A nanobody against an actinomycete FHA domain-containing protein

The most distinctive residue of this site was an asparagine on a helix, with arginines to one side of it and a leucine-rich patch to the other. It belonged to the target, an FHA domain-containing protein from Actinomycetota. The structures and the changes in binding described here were all computed, and none was measured at the bench.

Target sequence: MAPYLDVRKAAGSELFALETDQMTLGSDAANDITVSDRKVSRVHAVLQRYSVGWFLRDLDSTNGTYIKGVRLSSVHQLRHGDEIRVGDTTVVYRDPATISDPHRTLVTEPPPELTRREREVLIVLCRPLLSGGPFVEPASVRQMAKQLHVTEAAIKDHLGNLYRKFEIEGTGERRRLRLANEVLERGALTVAELRDGDAGTAT

Starting nanobody: QVQLVESGGGLVQAGGSLRLSCAASGSISSFFQKGWYRQAPGKQRELVAAIRMFVPIYYADSVKGRFTLSRDNAKNTVYLQMNSLKPEDTAVYYCNVNGSDEYWGQGTQVTVSS

A model of the two together, with the target as the first chain:
Amino acid sequence: MAPYLDVRKAAGSELFALETDQMTLGSDAANDITVSDRKVSRVHAVLQRYSVGWFLRDLDSTNGTYIKGVRLSSVHQLRHGDEIRVGDTTVVYRDPATISDPHRTLVTEPPPELTRREREVLIVLCRPLLSGGPFVEPASVRQMAKQLHVTEAAIKDHLGNLYRKFEIEGTGERRRLRLANEVLERGALTVAELRDGDAGTAT
Amino acid sequence: QVQLVESGGGLVQAGGSLRLSCAASGSISSFFQKGWYRQAPGKQRELVAAIRMFVPIYYADSVKGRFTLSRDNAKNTVYLQMNSLKPEDTAVYYCNVNGSDEYWGQGTQVTVSS
């Protein structure tokens, strides 16, 4: 059975099965999961399935997304029974597989925490992968240095630290692609950052 | 390791249709790009169509409006619906996924006769 969200309303619960790899949550009826709440943004959050499980990401919502009273600042791997608060509405994540085996220990692999600078570097690295052309590659060191107004040596230092943080193996240009894929796969960046973010704001 | 197995190729008359399938031995949902390349005799391999994260499906200009890429995540399968086939579509078609690693199928021949 697929995991689902239990959207709790005054009139009872509405259940949404997580049947596709990406599902949006918000007050707009066009979302996959509609939450009728004045304090919920039109497109408030996204749920994404990755190899290690389902992750919740706030889409720069006005009032934020909360789990256990803590406002999300990065992606969060959902665990059975997690109570997500958006506006005045509680949304509960349910995983039937976990219910059937209460002694099972879940292994969690959340994305690494990122500094502001690391996030800026990763945005510049990954944005070219969202192009519409026949050949897509992550940004080169030269391109990143130019866009971030730093030296190539500074970019190489940042990449070296990020390779270690994300445990990226290999050498050469494949490392940048592996890093970019891991960043996208693990949800370390938001969709808004990739499309509209200003990676050069360090001026 | 992921293995990719193509099927659905063959001989077809110009104007006809074929549906290619690529069955993966495991989940391909985490790869940032998945789709189809083709290589005609004497030509370089070219990307035909690709599903990418967060963007519309890519199609080569030569196939737009005629080819439709789709997927079935429950079956770990990617499909290429090829309509209004032309002799210039004759090629070996390869399934490909790209991300942390890159995997290729062995290819399936599509031949379009005039």
């Amino acid at each position: 059975m697929a995991p689902y969200l239990d959207v709790r309303k005054a009139a009872g619960s509405e259940l949404f099965a997580l049947e596709t790899d990406q599902m949006t949550l918000g007050s707009d009826a066009a979302n996959d999961i509609t939450v009728s709440d004045r304090k919920v943004s039109r497109v408030h959050a996204v749920l994404q399935r990755y190899s290690v499980g389902w992750f919740l990401r706030d889409l720069d919502s006005t009032n934020g997304t909360y789990i256990k009273g803590v406002r999300l600042s990065s992606v969060h791997q959902l665990r059975h029974g997690d109570e997500i608060r958006v506006g005045d509405t509680t949304v509960v994540y349910r995983d039937p597989a976990t219910i059937s085996d209460p002694h099972r220990t879940l292994v969690t692999e959340p994305p690494p925490e990122l500094t502001r600078r690391e996030r800026e570097v990763l945005i510049v690295l990954c944005r070219p992968l969202l192009s519409g052309g026949p050949f897509v590659e992550p940004a080169s060191v030269r391109q990143m240095a130019k866009q971030l107004h730093v030296t190539e040596a500074a970019i190489k230092d940042h990449l070296g630290n990020l390779y270690r943080k994300f445990e990226i193996e290999g050498t050469g240009e494949r490392r940048r692609l592996r890093l970019a894929n891991e960043v996208l796969e693990r949800g370390a960046l938001t969709v808004a950052e990739l499309r509209d973010g200003d990676a050069g704001t360090a001026t | 390791q992921v293995q990719l197995v193509e099927s659905g190729g063959g001989l077809v008359q110009a104007g006809g249709s074929l549906r290619l399938s690529c069955a993966a031995s495991g989940s391909i949902s985490s790869f940032f790009q998945k789709g189809w390349y083709r290589q005609a005799p004497g030509k370089q391999r070219e990307l035909v169509a690709a599903i990418r994260m967060f963007v519309p499906i890519y199609y080569a200009d030569s196939v737009k409006g005629r080819f439709t890429l789709s997927r079935d995540n429950a079956k770990n399968t990617v499909y290429l619906q090829m309509n209004s086939l032309k002799p210039e579509d004759t090629a070996v078609y390869y399934c490909n996924v790209n991300g942390s690693d890159e995997y290729w199928g062995q290819g399936t021949q599509v031949t379009v006769s005039s």

In the starting model that asparagine, N181, hydrogen-bonded with the binder's F32 and S100. The binder's CDR3 engaged target R174 and R178, while M53, F54 and V55 of CDR2 covered the patch around target L130 and L184. Binder L47, R52 and Y58 lay against the target loop running from S131 to V136.

The S30H mutant was predicted to bind more avidly than the starting nanobody. In CDR1, serine had rested against target E185, whereas histidine made a backbone hydrogen bond with target N181. Further away, binder E102 gained a salt bridge to target R174, and binder D101 lost its backbone hydrogen bond with that arginine. The benefit may therefore have come from a small resettling along the helix. S30H was carried forward, making this mutant the incumbent.

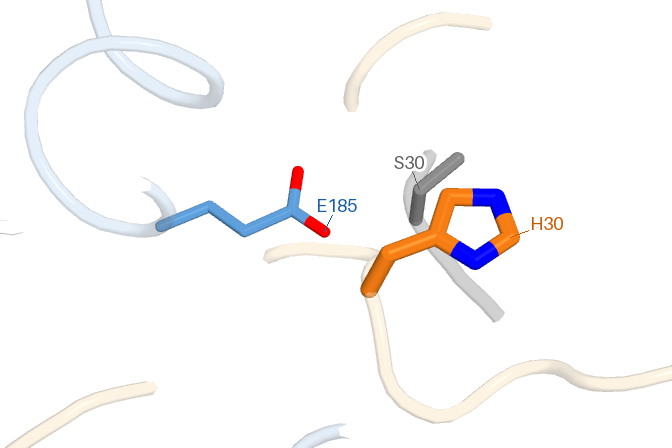
S30H beside target E185, with the old side chain in gray, the new one in orange and the target in blue. In every panel, a dashed line is a polar contact in that particular model; the text counts only contacts that most of the models share.

Introducing F54W and P56D together in CDR2 loosened the modelled hold on the target. Phenylalanine had touched target L130, L184 and V191, as well as V46, Q48, R57 and L59. Tryptophan kept L184 and V191 but exchanged the rest for L189, T190 and L194. Position 56 had no consistent contact either way. The larger ring or the loss of proline could have been responsible, and neither replacement was kept.

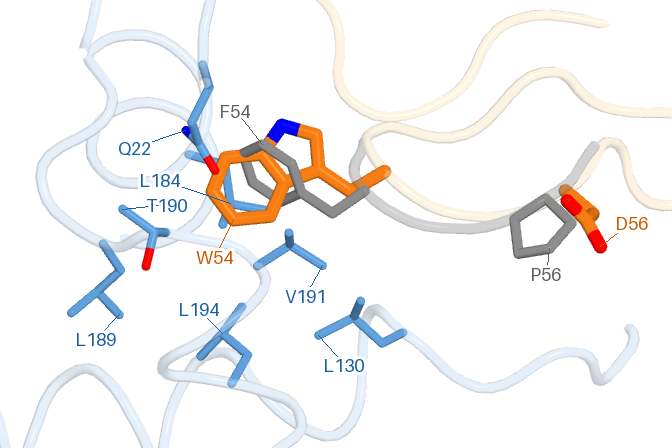
F54W and P56D, with target residues including L130, L184, V191 and L194.

With P56V alone, predicted affinity fell far below the incumbent's. The proline had no regular partner on the target, yet the mutant could not be placed reliably. Contacts did not explain this, although proline's restricted backbone may have helped to shape CDR2.

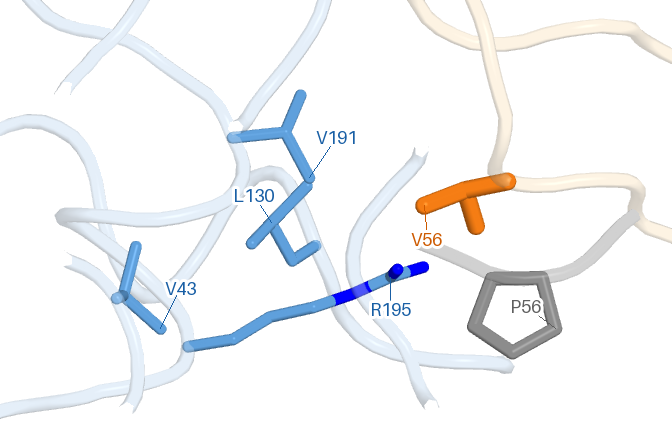
P56V with target V43, L130, V191 and R195.

The model suggested that R52Y left affinity far lower than before. This CDR2 arginine had hydrogen-bonded to the backbone of target G133 and leaned on V136, and with tyrosine no convincing complex emerged. A long, flexible hydrogen-bond donor suits an exposed loop backbone, and a rigid ring probably could not reach it in the same way.

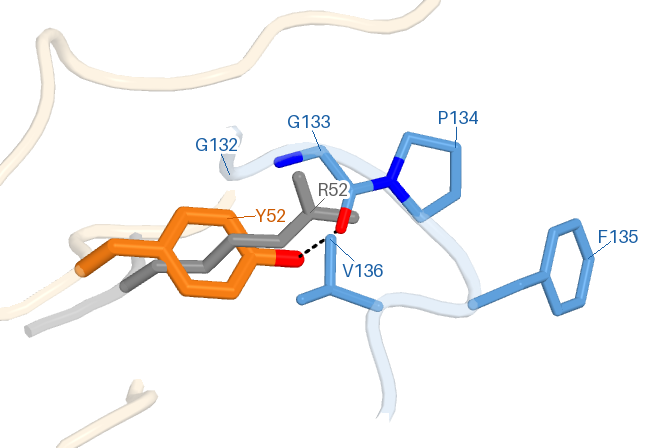
R52Y and the target loop from G132 to V136.

The H30N mutant was expected to bind much less avidly than the incumbent. Asparagine preserved the backbone hydrogen bond with target N181, but the salt bridge from binder E102 to target R174 disappeared, and binder F54 traded target R57 for L194. That bridge had arrived with histidine and now left with it, hinting that the backbone bond alone did not account for histidine's advantage.

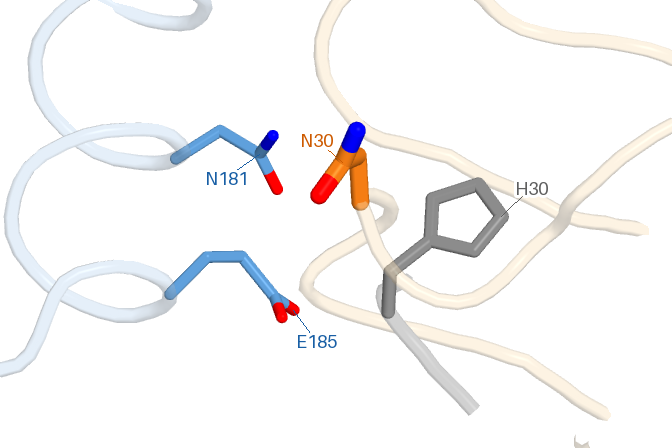
H30N beside target N181 and E185.

The paired replacements F31Q and V55T tightened the predicted hold. In CDR1, glutamine only grazed target N181, as phenylalanine had, and in CDR2 threonine sat against target L130 just as valine had. Elsewhere, binder S100 gained a hydrogen bond to target N181, while binder F54 lost contact with target R57. Both replacements added polarity without giving up their own contacts, but their contributions could not be separated. They joined H30 in the new incumbent.

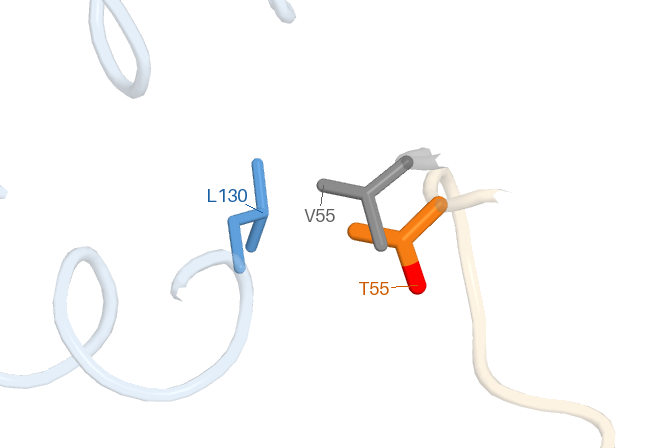
V55T beside target L130.

With M53W, computed affinity stayed about level with the incumbent's. Methionine had lain across target L184 and E185, and tryptophan extended this to N181. Meanwhile binder H30 lost its contact with target E185, and binder F32 its contact with target V136. The extra bulk seemed to gain about as much as it cost, so methionine stayed.

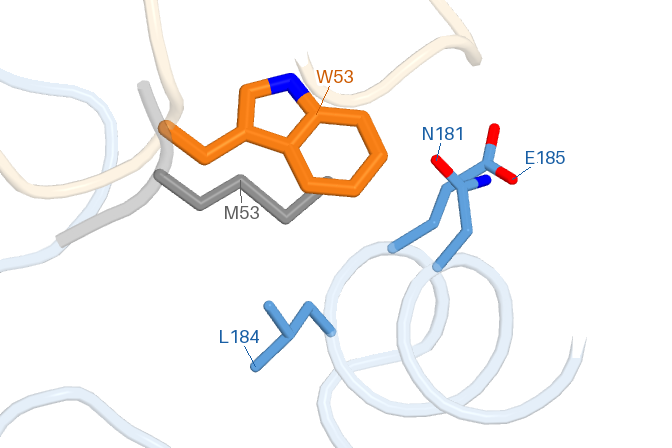
M53W with target N181, L184 and E185.

The model indicated that Y58T with S100Q left affinity much lower. In CDR2, tyrosine had covered target G133 and P134, whereas threonine scarcely reached G132. In CDR3, glutamine kept serine's backbone hydrogen bond with target R178 and added a hydrogen bond to E182, but merely rested against N181, where serine had hydrogen-bonded. New contacts from binder Y37 and R52 to the target loop did not compensate. Either replacement could have done the damage.

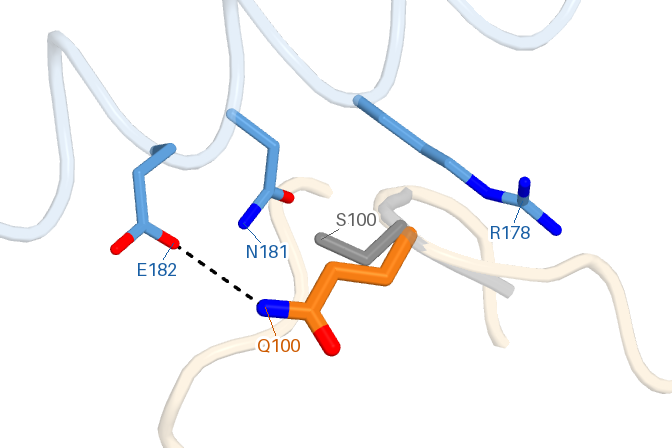
S100Q with target R178, N181 and E182.

The mutant carrying Y58L and G99S was predicted to bind far less avidly than the incumbent. It gave no trustworthy pose, so only the old contacts could be read: tyrosine on the target loop, and a backbone hydrogen bond between the CDR3 glycine and target R174. Glycine may have allowed a close approach that a side chain would obstruct, though this pair did not isolate that effect.

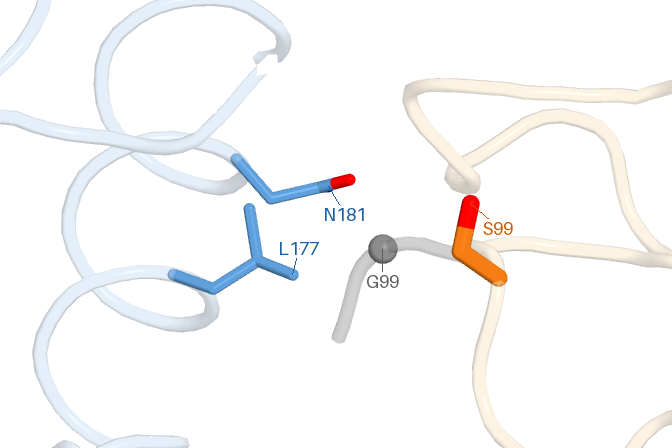
G99S laid onto the earlier design's pose, with target L177 and N181.

The replacement S29T made the modelled hold neither appreciably tighter nor looser. This CDR1 serine had only brushed target E185, and threonine made no lasting contact. An added methyl group at the rim apparently mattered little, and the incumbent stood.

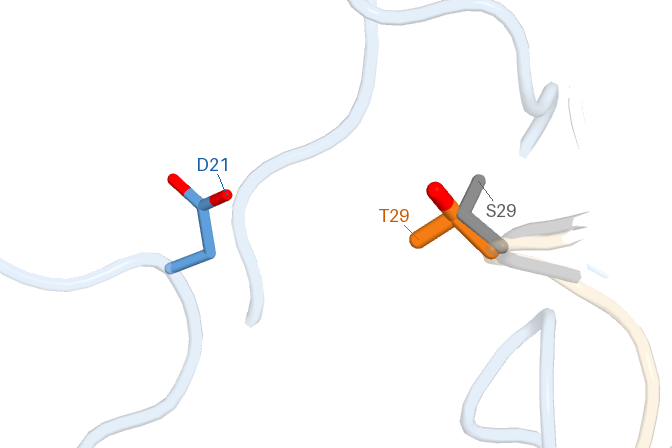
S29T with target D21.

For S29F with Y58W, predicted affinity was greatly diminished. Phenylalanine found no steady partner, while tryptophan kept tyrosine's contacts with target G133 and P134 and added packing on G132 and a hydrogen bond to its backbone. The binder shifted, gaining contacts through F32 and R52 but losing the salt bridge from its E102 to target R174. A richer local fit may have come at the expense of the overall seating, though the shift could not be assigned to either replacement.

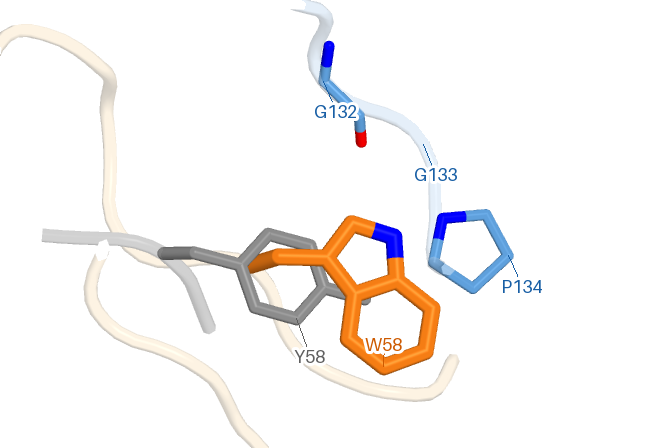
Y58W with target G132, G133 and P134.

The model suggested that F54Y with Y58V left affinity roughly where it was. In this incumbent F54 touched target L184, and tyrosine added L130, V191, L194 and a hydrogen bond to the L184 backbone. Valine at 58 met target G132 in place of G133 and P134. The pose moved, binder Y37 and R52 bonded to the backbone of target P134, and binder H30 left target E185. Y58 was thus dispensable in this setting, perhaps through compensation, but the pair was not adopted.

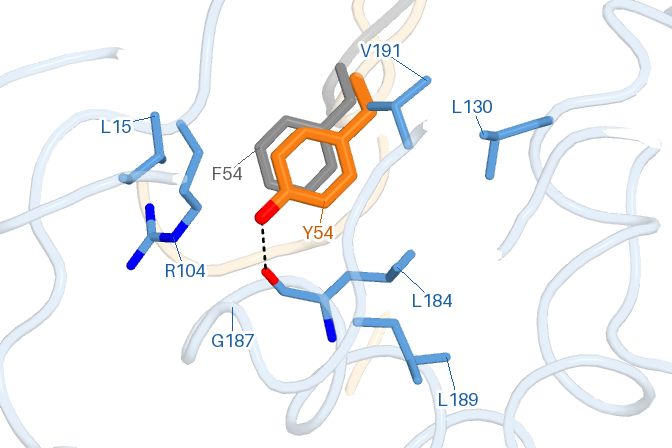
F54Y with the old binder laid onto the new pose, among target residues including L130, L184 and V191.

The F32E mutant was expected to bind far more weakly than the incumbent. The CDR1 phenylalanine had nestled among target L129, V136 and L184, with a backbone hydrogen bond to N181. Glutamate yielded no dependable complex, plausibly because burying a charge among those nonpolar side chains is costly.

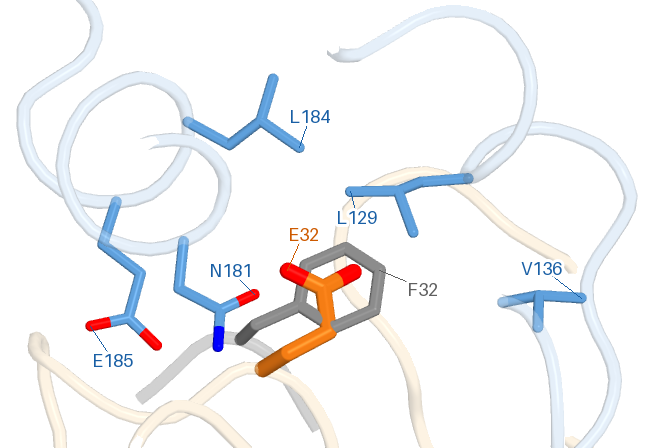
F32E with target L129, V136, N181, L184 and E185.

After F54V, the computed hold was essentially unchanged. Where phenylalanine had touched target L184, valine touched L130, L184 and V191. A smaller hydrophobic side chain appeared sufficient for this patch, but it offered no clear gain, and F54 remained.

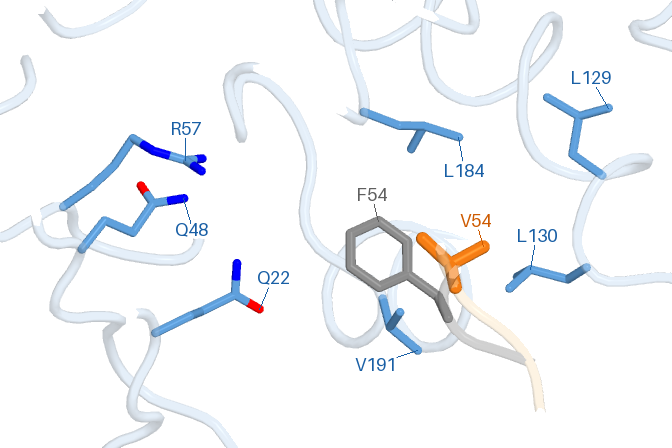
F54V among target residues including L129, L130, L184 and V191.

With T55V and S100G, predicted affinity dropped far below the incumbent's. Restoring valine preserved the contact with target L130. Glycine, however, lost serine's hydrogen bonds with target R178 and N181 and only skimmed the helix. The pose shifted, and binder N98 and G99 lost their hydrogen bonds with target R174. This pointed toward a dislodged CDR3, although the reversal at 55 could also have contributed.

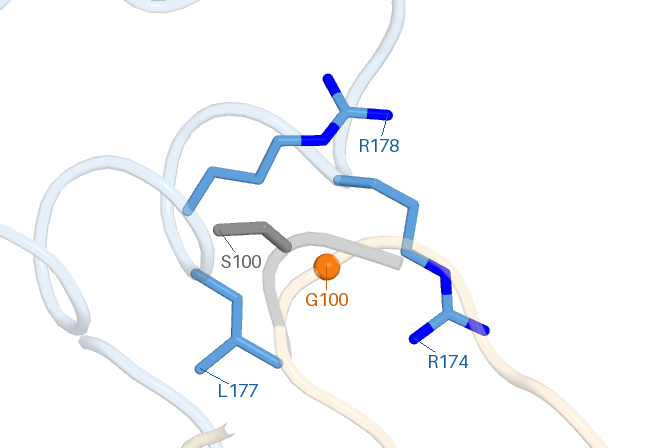
S100G with the old binder laid onto the new pose, beside target R174, L177 and R178.

According to the model, F32L left affinity lower than before. Leucine retained target L129, V136 and the backbone bond with N181, but lay against N181 instead of L184, and binder S100 lost a hydrogen bond to target N181. The penalty was milder than with glutamate, suggesting that hydrophobicity supplied part of what this position needed and the ring's size and shape supplied more.

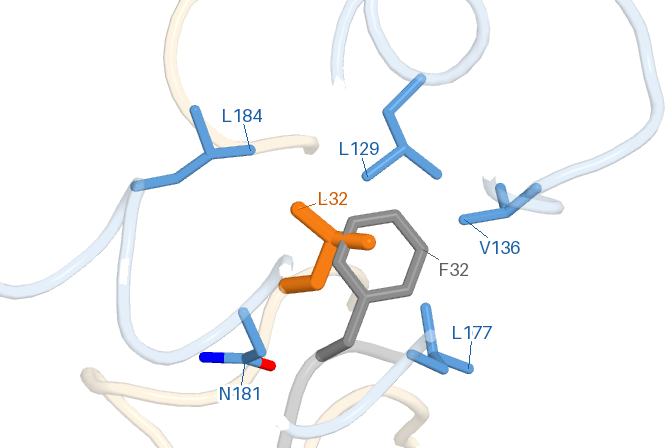
F32L with target L129, V136, L177, N181 and L184.

The mutant combining Y58R and G99K was predicted to bind much less avidly than the incumbent. No credible arrangement replaced the tyrosine's contacts with target G133 and P134 or the glycine's backbone bond with R174. Lysine would bring bulk and positive charge toward an arginine-bearing helix, a plausible liability, but position 58 had again changed alongside it.

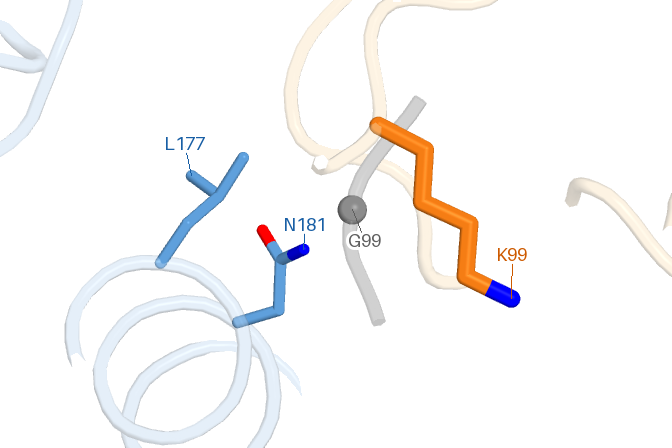
G99K beside target L177 and N181.

Together, T55D and E102R made the predicted hold far looser. Threonine had rested on target L130 and the CDR3 glutamate had paired with target R174, whereas the mutant could not be positioned with any certainty. Aspartate beside a leucine and arginine facing another arginine were both likely mismatches, and neither was kept.

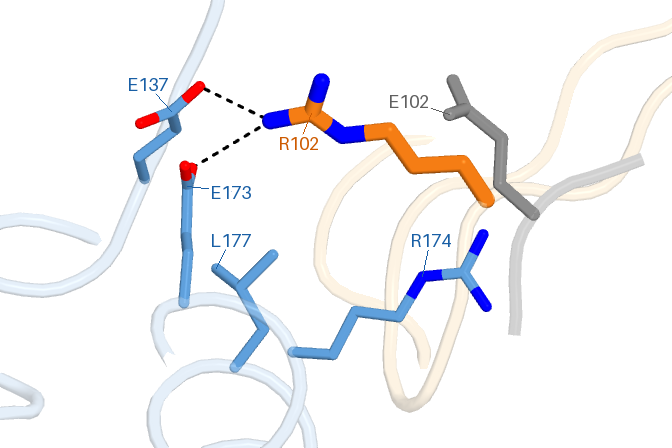
E102R with target E137, E173, R174 and L177.

The best design overall carried S30H, F31Q and V55T. It was predicted to bind far better than the starting nanobody, and its interface was modelled with confidence.

Final sequence: QVQLVESGGGLVQAGGSLRLSCAASGSISHQFQKGWYRQAPGKQRELVAAIRMFTPIYYADSVKGRFTLSRDNAKNTVYLQMNSLKPEDTAVYYCNVNGSDEYWGQGTQVTVSS

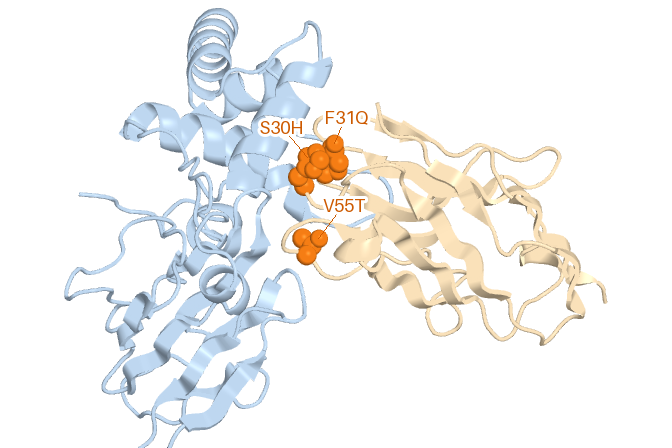
The whole final complex, with the target in pale blue, the binder in pale orange and the side chains that differ from the start as orange spheres.

Along the target's helix, the predictions favored a compact, polar and acidic CDR3. Binder N98 and G99 hydrogen-bonded with target R174, binder S100 with target R178 and N181, and binder D101 and E102 formed salt bridges with target R178 and R174, respectively. In CDR1 they favored histidine over serine or asparagine at 30, and phenylalanine at 32 against target L129, V136 and L184. In CDR2 they favored arginine at 52 for the target loop's backbone and proline at 56, presumably for shape. Binder Q31 and T55 were supported as a pair.

There was more latitude at binder positions 53 and 54, where tryptophan and valine, respectively, served about as well on the nonpolar patch, and at 29, which accepted threonine. Tyrosine remained a reasonable choice at 58, joining binder L47 on target P134, although it was never varied alone. The predictions argued against a charge or a smaller side chain at 32, and against giving up R52 or P56. On the less direct evidence of paired replacements, they also discouraged adding a side chain at 99, replacing the serine at 100, or combining an acid at 55 with a positive charge facing the target's arginines.